# Nanobody substitutions at a surface of glutamate 5-kinase

Target, from Bradyrhizobium glutamate 5-kinase: MLAEDLQGDIAELLDDPDYGRKVVLRREVPGTYDETTGATAPATQLSNTTRGLLLGYRDSLVDGTLIKRGDRKCILRVKGMTMSPQETDLLDVFDKTGKVITDTYTVVSFKTGELGGVPYLYTLQVRK

Starting nanobody: QVQLVESGGGLVQPGGSLRLSCAASRSIASSFTTGWYRQAPGKERESVASHRRYYPPEYADSVKGRFTISRDNAKNTVYLQMNSLKPEDTAVYYCTTYNRIINLHSWGQGTQVTVSS

In silico complex, binder last:
């Protein structure tokens, strides 16, 4: 089983509107200070559009510290992404039409599923 | 959550046939493993048939050649064709789905199959 096969299986699942939704992972990158001019460049935004599936955490895992009530697990399609998740990234979740944001979450933690060093899955813990 | 509802069970004479259906409340993508389990009175639940993507269907030895699992993804339905039924096949039959990628297990409530004269 190659990482590309797993990426394909995950894409098939998340591309199905019964499971996945359009999501946008985004991060503001602060502008850098230029010592020569004394000015700070404008902030920029990194973003990737992909597909995601939000799941609940089991009640037994909700402890009020690491996993809080209301936290969601979000599985992301890795195929086609150019950024890796980071804590404090924002995640916009869209409705089935892909035109309306229904929720925006903050990434609390993440993990990367890899096979042979190739990512095939990101799993996010997200919070409003 | 995928809700699964079995139908098609009933009373049938030995040698008869039944076709069980399992309707899923959501799409069951090809990456889902589908299966049928049964539990007879006083016995442990046992796997009867399963189908995993990229592999041929697997069957319990006791039903090979008599039972056939299939699915229709357009209808979100899994089937078990049961031929040459024997009294030993009497059990409650449960439909299952499992997706390893998202660790999502679903079970139906079961349908009774009784094979008796």
């Amino acid at each position: 089983m190659l990482a590309e096969d797993l990426q394909g299986d995950i894409a098939e699942l998340l591309d199905d509107p019964d499971y996945g939704r359009k999501v946008v992972l985004r991060r503001e990158v602060p502008g850098t200070y230029d010592e020569t001019t004394g000015a700070t460049a404008p902030a920029t935004q990194l973003s990737n559009t992909t597909r995601g599936l939000l799941l609940g955490y089991r009640d037994s895992l909700v402890d009020g510290t690491l996993i809080k009530r209301g936290d969601r697990k979000c599985i992301l399609r890795v195929k086609g992404m150019t950024m890796s998740p980071q804590e404090t990234d924002l995640l916009d979740v869209f409705d089935k039409t892909g035109k309306v944001i229904t929720d925006t979450y903050t990434v609390v933690s993440f993990k990367t599923g890899e096979l042979g060093g190739v990512p095939y899955l990101y799993t996010l813990q997200v919070r409003k | 959550q995928v809700q699964l509802v079995e139908s098609g069970g009933g009373l049938v004479q030995p040698g008869g046939s039944l076709r069980l259906s399992c309707a899923a409340s959501r799409s069951i993508a090809s990456s889902f493993t589908t299966g049928w389990y049964r539990q007879a009175p006083g016995k442990e639940r046992e796997s009867v048939a399963s189908h995993r993507r990229y592999y041929p269907p697997e069957y319990a030895d006791s039903v090979k050649g008599r039972f056939t699992i299939s699915r229709d993804n357009a209808k979100n339905t899994v089937y078990l064709q049961m031929n040459s039924l024997k009294p030993e096949d009497t059990a409650v039959y449960y439909c299952t789905t499992y997706n390893r990628i998202i660790n999502l297990h679903s079970w139906g409530q079961g349908t009774q199959v009784t094979v008796s004269s």

The site combines the target's acidic N-terminal helices, an adjoining loop (D16, D18, Y19) and hydrophobic strand residues (L53, L55, I75). Initially, the nanobody's CDR1 lies against the loop, CDR2 engages target D9 and E12, and CDR3 covers hydrophobic side chains. Numbering is sequential along each chain, not by an antibody scheme. All structures and effects described here are computed, not measured.

## CDR3 and CDR1 near target L13 and Y19

The first step, N99V in CDR3, underperforms the starting design in silico. Valine packs against target L13, which asparagine only grazes, but binder F32 loses target Y19 and binder I101 loses target D9. These losses may outweigh the local gain.

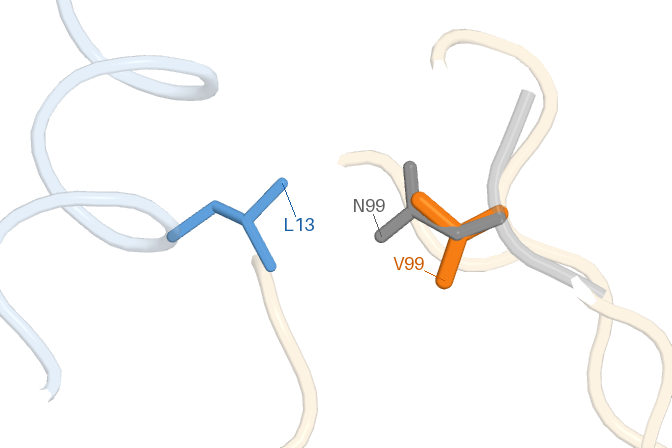
N99V beside target L13, with the old side chain in gray, the new one in orange and target residues in blue. Dashes in these pictures mark polar contacts in a single prediction; the text counts only contacts that most of the models share.

With S30A and F32I together in CDR1, the nanobody is expected to be a weaker binder. Originally S30 brushes target E12 and F32 rests on target Y19. The variant cannot be placed reliably, so contacts do not explain the result.

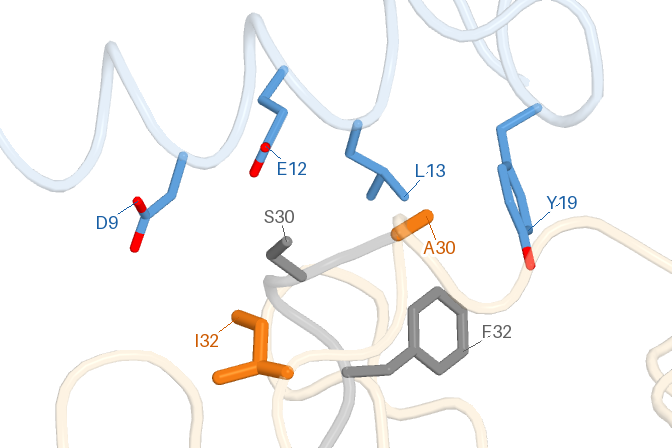
S30A and F32I, laid onto the earlier design's pose, near target D9, E12, L13 and Y19.

I28Y, also in CDR1, underperforms in silico. A marginal contact with target Y19 becomes an equally marginal one with target E12. Binder R26 loses its hold on target D18 and Y19, and binder S27 its backbone hydrogen bond to D18, suggesting that the ring displaces its neighbors.

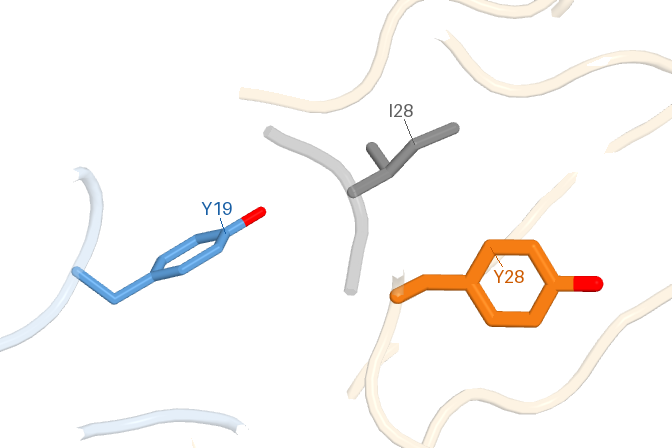
I28Y near target Y19.

## CDR2 and CDR1 along the acidic face

The CDR2 pair R52Y and Y54R is expected to give a stronger binder. R52 has no stable partner, whereas Y52 packs on target M1 and D9 and hydrogen-bonds to D9. Position 54 trades its own hydrogen bond to D9 for a salt bridge with target D5, and binder S30 and S31 gain backbone hydrogen bonds to target E12. The exchange plausibly puts the positive charge where a carboxylate can reach it, though neither substitution is tested alone. Both are carried forward.

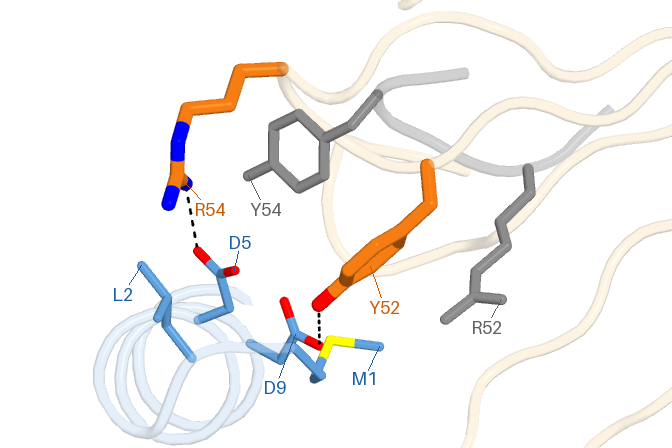
R52Y and Y54R with target M1, L2, D5 and D9.

Combining S27N in CDR1 with R54E underperforms the best design so far in silico. N27 keeps serine's hydrogen bonds to target D16, D18 and Y19, while E54 loses the salt bridge to target D5 and finds no replacement. Charge repulsion is the likelier cause, but the two effects are not separated.

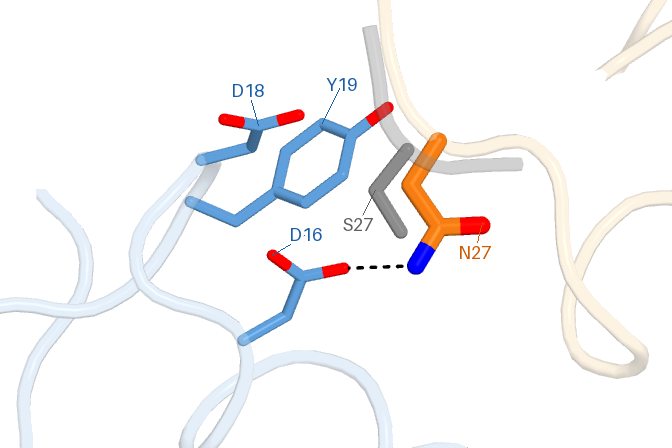
S27N beside target D16, D18 and Y19.

S31L in CDR1 is expected to make a much weaker binder. Serine sits against target D9 and hydrogen-bonds to target E12 through both backbone and side chain. Leucine instead contacts target Y19, which binder F32 abandons for D9. The larger side chain appears to force a rearrangement of the loop.

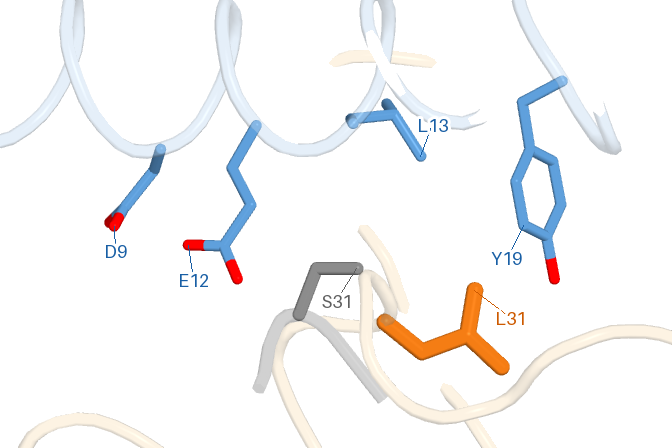
S31L among target D9, E12, L13 and Y19.

The next step, Y55G in CDR2, underperforms in silico. Tyrosine packs against target D5 and hydrogen-bonds to it, and glycine does neither. Binder Y52 and R53 also lose packing, so the ring may help seat CDR2, a role that a new salt bridge from binder R54 to target D9 seemingly cannot replace.

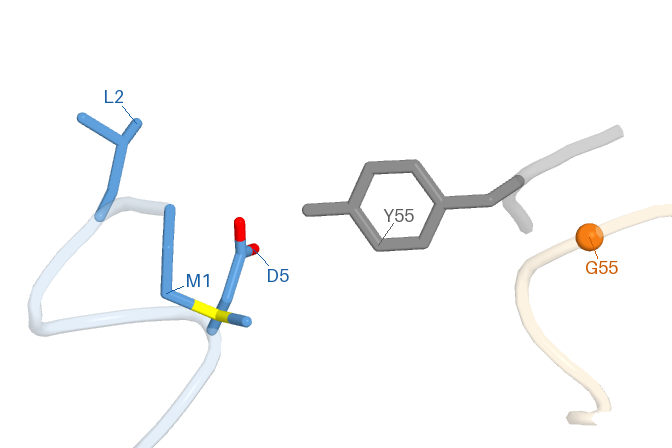
Y55G near target M1, L2 and D5.

Together, S27Y and S31K underperform by a wide margin in silico. Y27 gives up serine's hydrogen bonds to the target loop and only skims target E12 and D16. K31 forms a salt bridge with E12, and binder R26 forms others with target D16 and D18. Added charge pairs evidently do not offset the disturbance, which may come from either enlarged side chain.

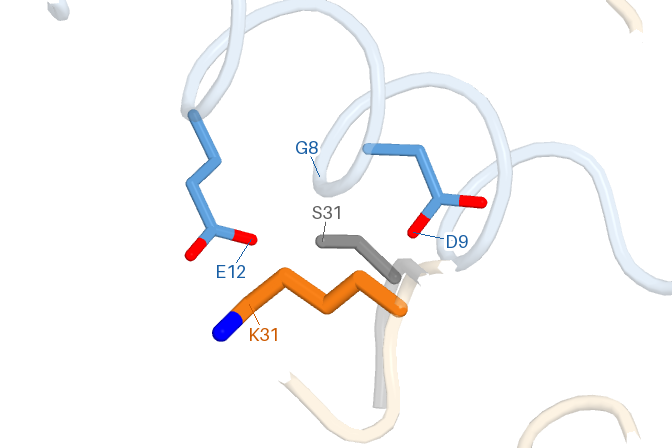
S31K with target G8, D9 and E12, the old binder laid onto the new pose.

A weaker binder is expected from Y55D paired with I101V in CDR3. V101 retains isoleucine's packing on target D9, I10 and L13. D55, however, loses tyrosine's contacts with target D5, and the salt bridge from binder R54 to D5 disappears. An acid facing another acid is the more apparent problem, although the smaller valine may contribute.

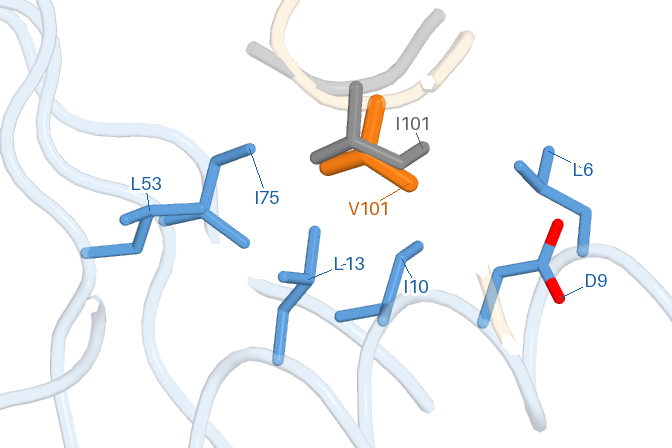
I101V among target L6, D9, I10, L13, L53 and I75.

Y55F with N103K in CDR3 underperforms in silico. Lacking the hydroxyl, F55 leaves target D5 and packs on target M1, while position 103 goes from grazing target R58 to having no lasting contact. The role of N103K is unresolved, but all the replacements of Y55 are consistent with its hydrogen bond to D5 being useful.

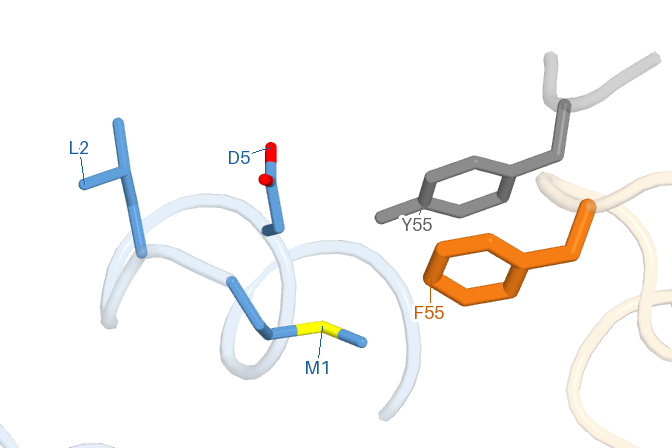
Y55F near target M1, L2 and D5.

## CDR1 between target E12 and D16

A29N outperforms the best design so far in silico. Alanine merely packs on target E12. Asparagine keeps that contact and adds hydrogen bonds to the E12 backbone and to target D16. Its amide seems to tie the helix and loop together well enough to offset the backbone bonds that binder S30 and S31 lose to E12. The substitution is retained.

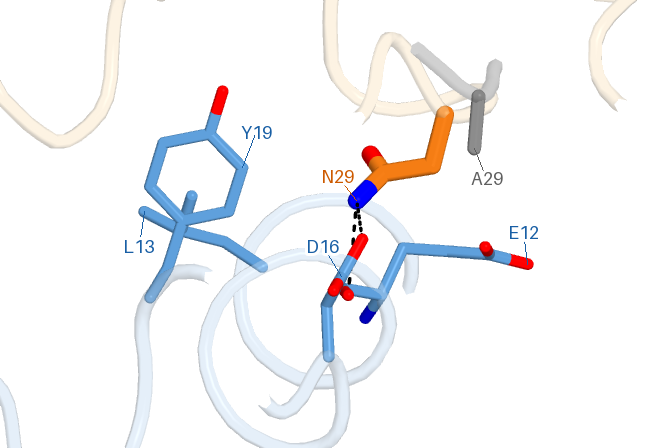
A29N with target E12, L13, D16 and Y19.

With S31R, the design is expected to be a far weaker binder. Serine fits against target D9, but the arginine variant has no dependable placement, so its contacts are unknown. As with leucine, size may be the obstacle, even though the charge complements this surface.

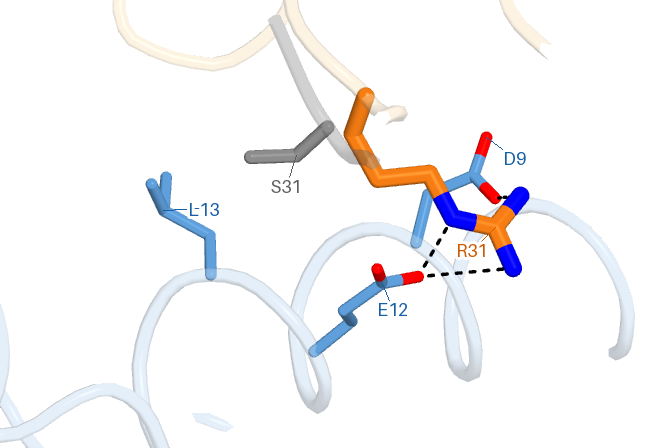
S31R near target D9, E12 and L13.

## The target loop, strands and helical face

R26L in CDR1 with I102T in CDR3 outperforms the best design so far in silico. L26 gives up arginine's hydrogen bond to the target D18 backbone and packs on both D18 and Y19. T102 keeps isoleucine's contact with target L55 but not L13. Meanwhile, binder L104 reaches L55, and binder R53 gains a salt bridge to target E12. The interface may settle better overall, but neither substitution can be credited alone. Both are kept.

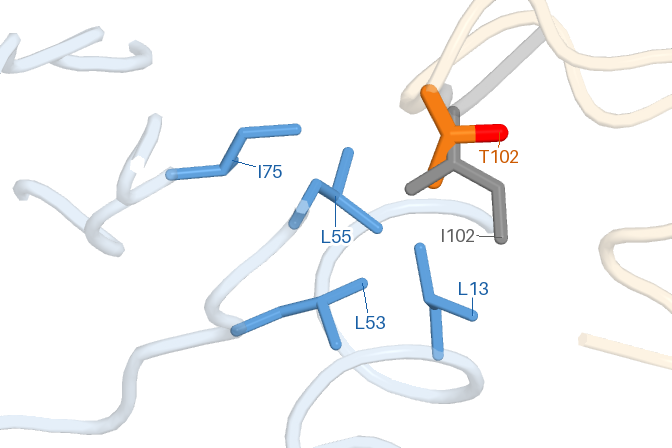
I102T near target L13, L53, L55 and I75.

The CDR1 pair S27F and F32W is expected to yield a much weaker binder. Of serine's contacts with the target loop, F27 preserves only the backbone hydrogen bond to Y19. W32 still packs on target Y19 but loses target L13, and binder N29 loses both its hydrogen bonds. The added bulk probably unseats CDR1.

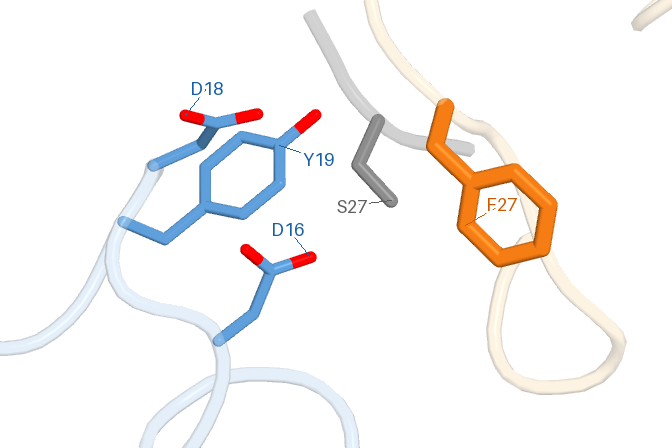
S27F beside target D16, D18 and Y19.

S31M with R54K underperforms severely in silico. Beforehand, S31 packs on target D9 and R54 pairs with target D5. No trustworthy arrangement emerges for the variant, leaving contacts uninformative. Lysine preserves the charge, and the earlier results at position 31 make methionine the likelier cause, though this is not isolated.

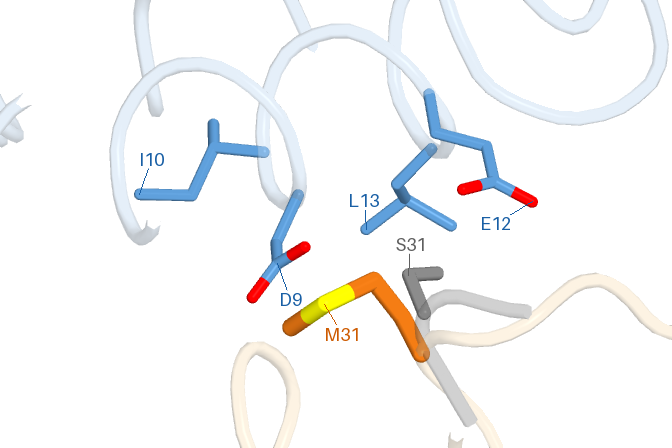
S31M near target D9, I10, E12 and L13.

## What the target favors

The best design overall carries R26L, A29N, R52Y, Y54R and I102T. Its modelled interface is confident, and it is expected to be a much stronger binder than the starting nanobody.

Its sequence: QVQLVESGGGLVQPGGSLRLSCAASLSINSSFTTGWYRQAPGKERESVASHYRRYPPEYADSVKGRFTISRDNAKNTVYLQMNSLKPEDTAVYYCTTYNRITNLHSWGQGTQVTVSS

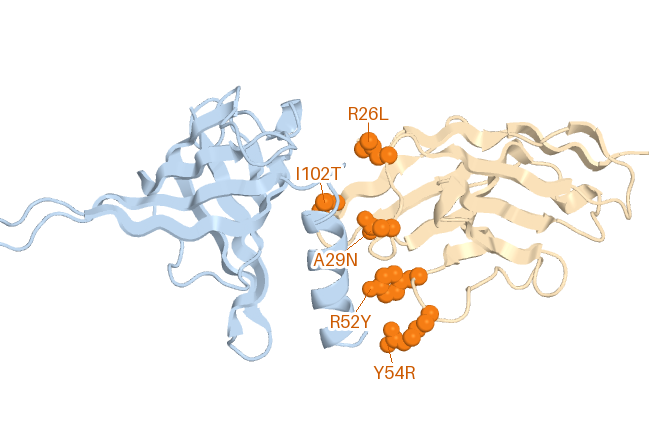
The final complex, with the target in pale blue, the binder in pale orange and side chains that differ from the start as orange spheres.

Along the target's acidic face, the predictions favor arginines at binder positions 53, 54 and 100 to pair with D5, D9 and E12, with tyrosines at 52 and 55 hydrogen-bonding to D9 and D5. In CDR1 they favor compact polar residues: serine at 27 against the target loop, asparagine at 29 spanning target E12 and D16, and serine at 31 against target D9. Nonpolar packing comes from binder L26 and F32 on target Y19, binder I101 on target I10, L13 and I75, and binder T102 and L104 on target L55.

The predictions most clearly disfavor larger side chains at binder position 31, whether greasy or charged. They also argue against tyrosine at 28, valine at 99 and loss of Y55. Aromatic rings at 27 and acids at 54 or 55 look unfavorable too, although these appear only alongside other substitutions.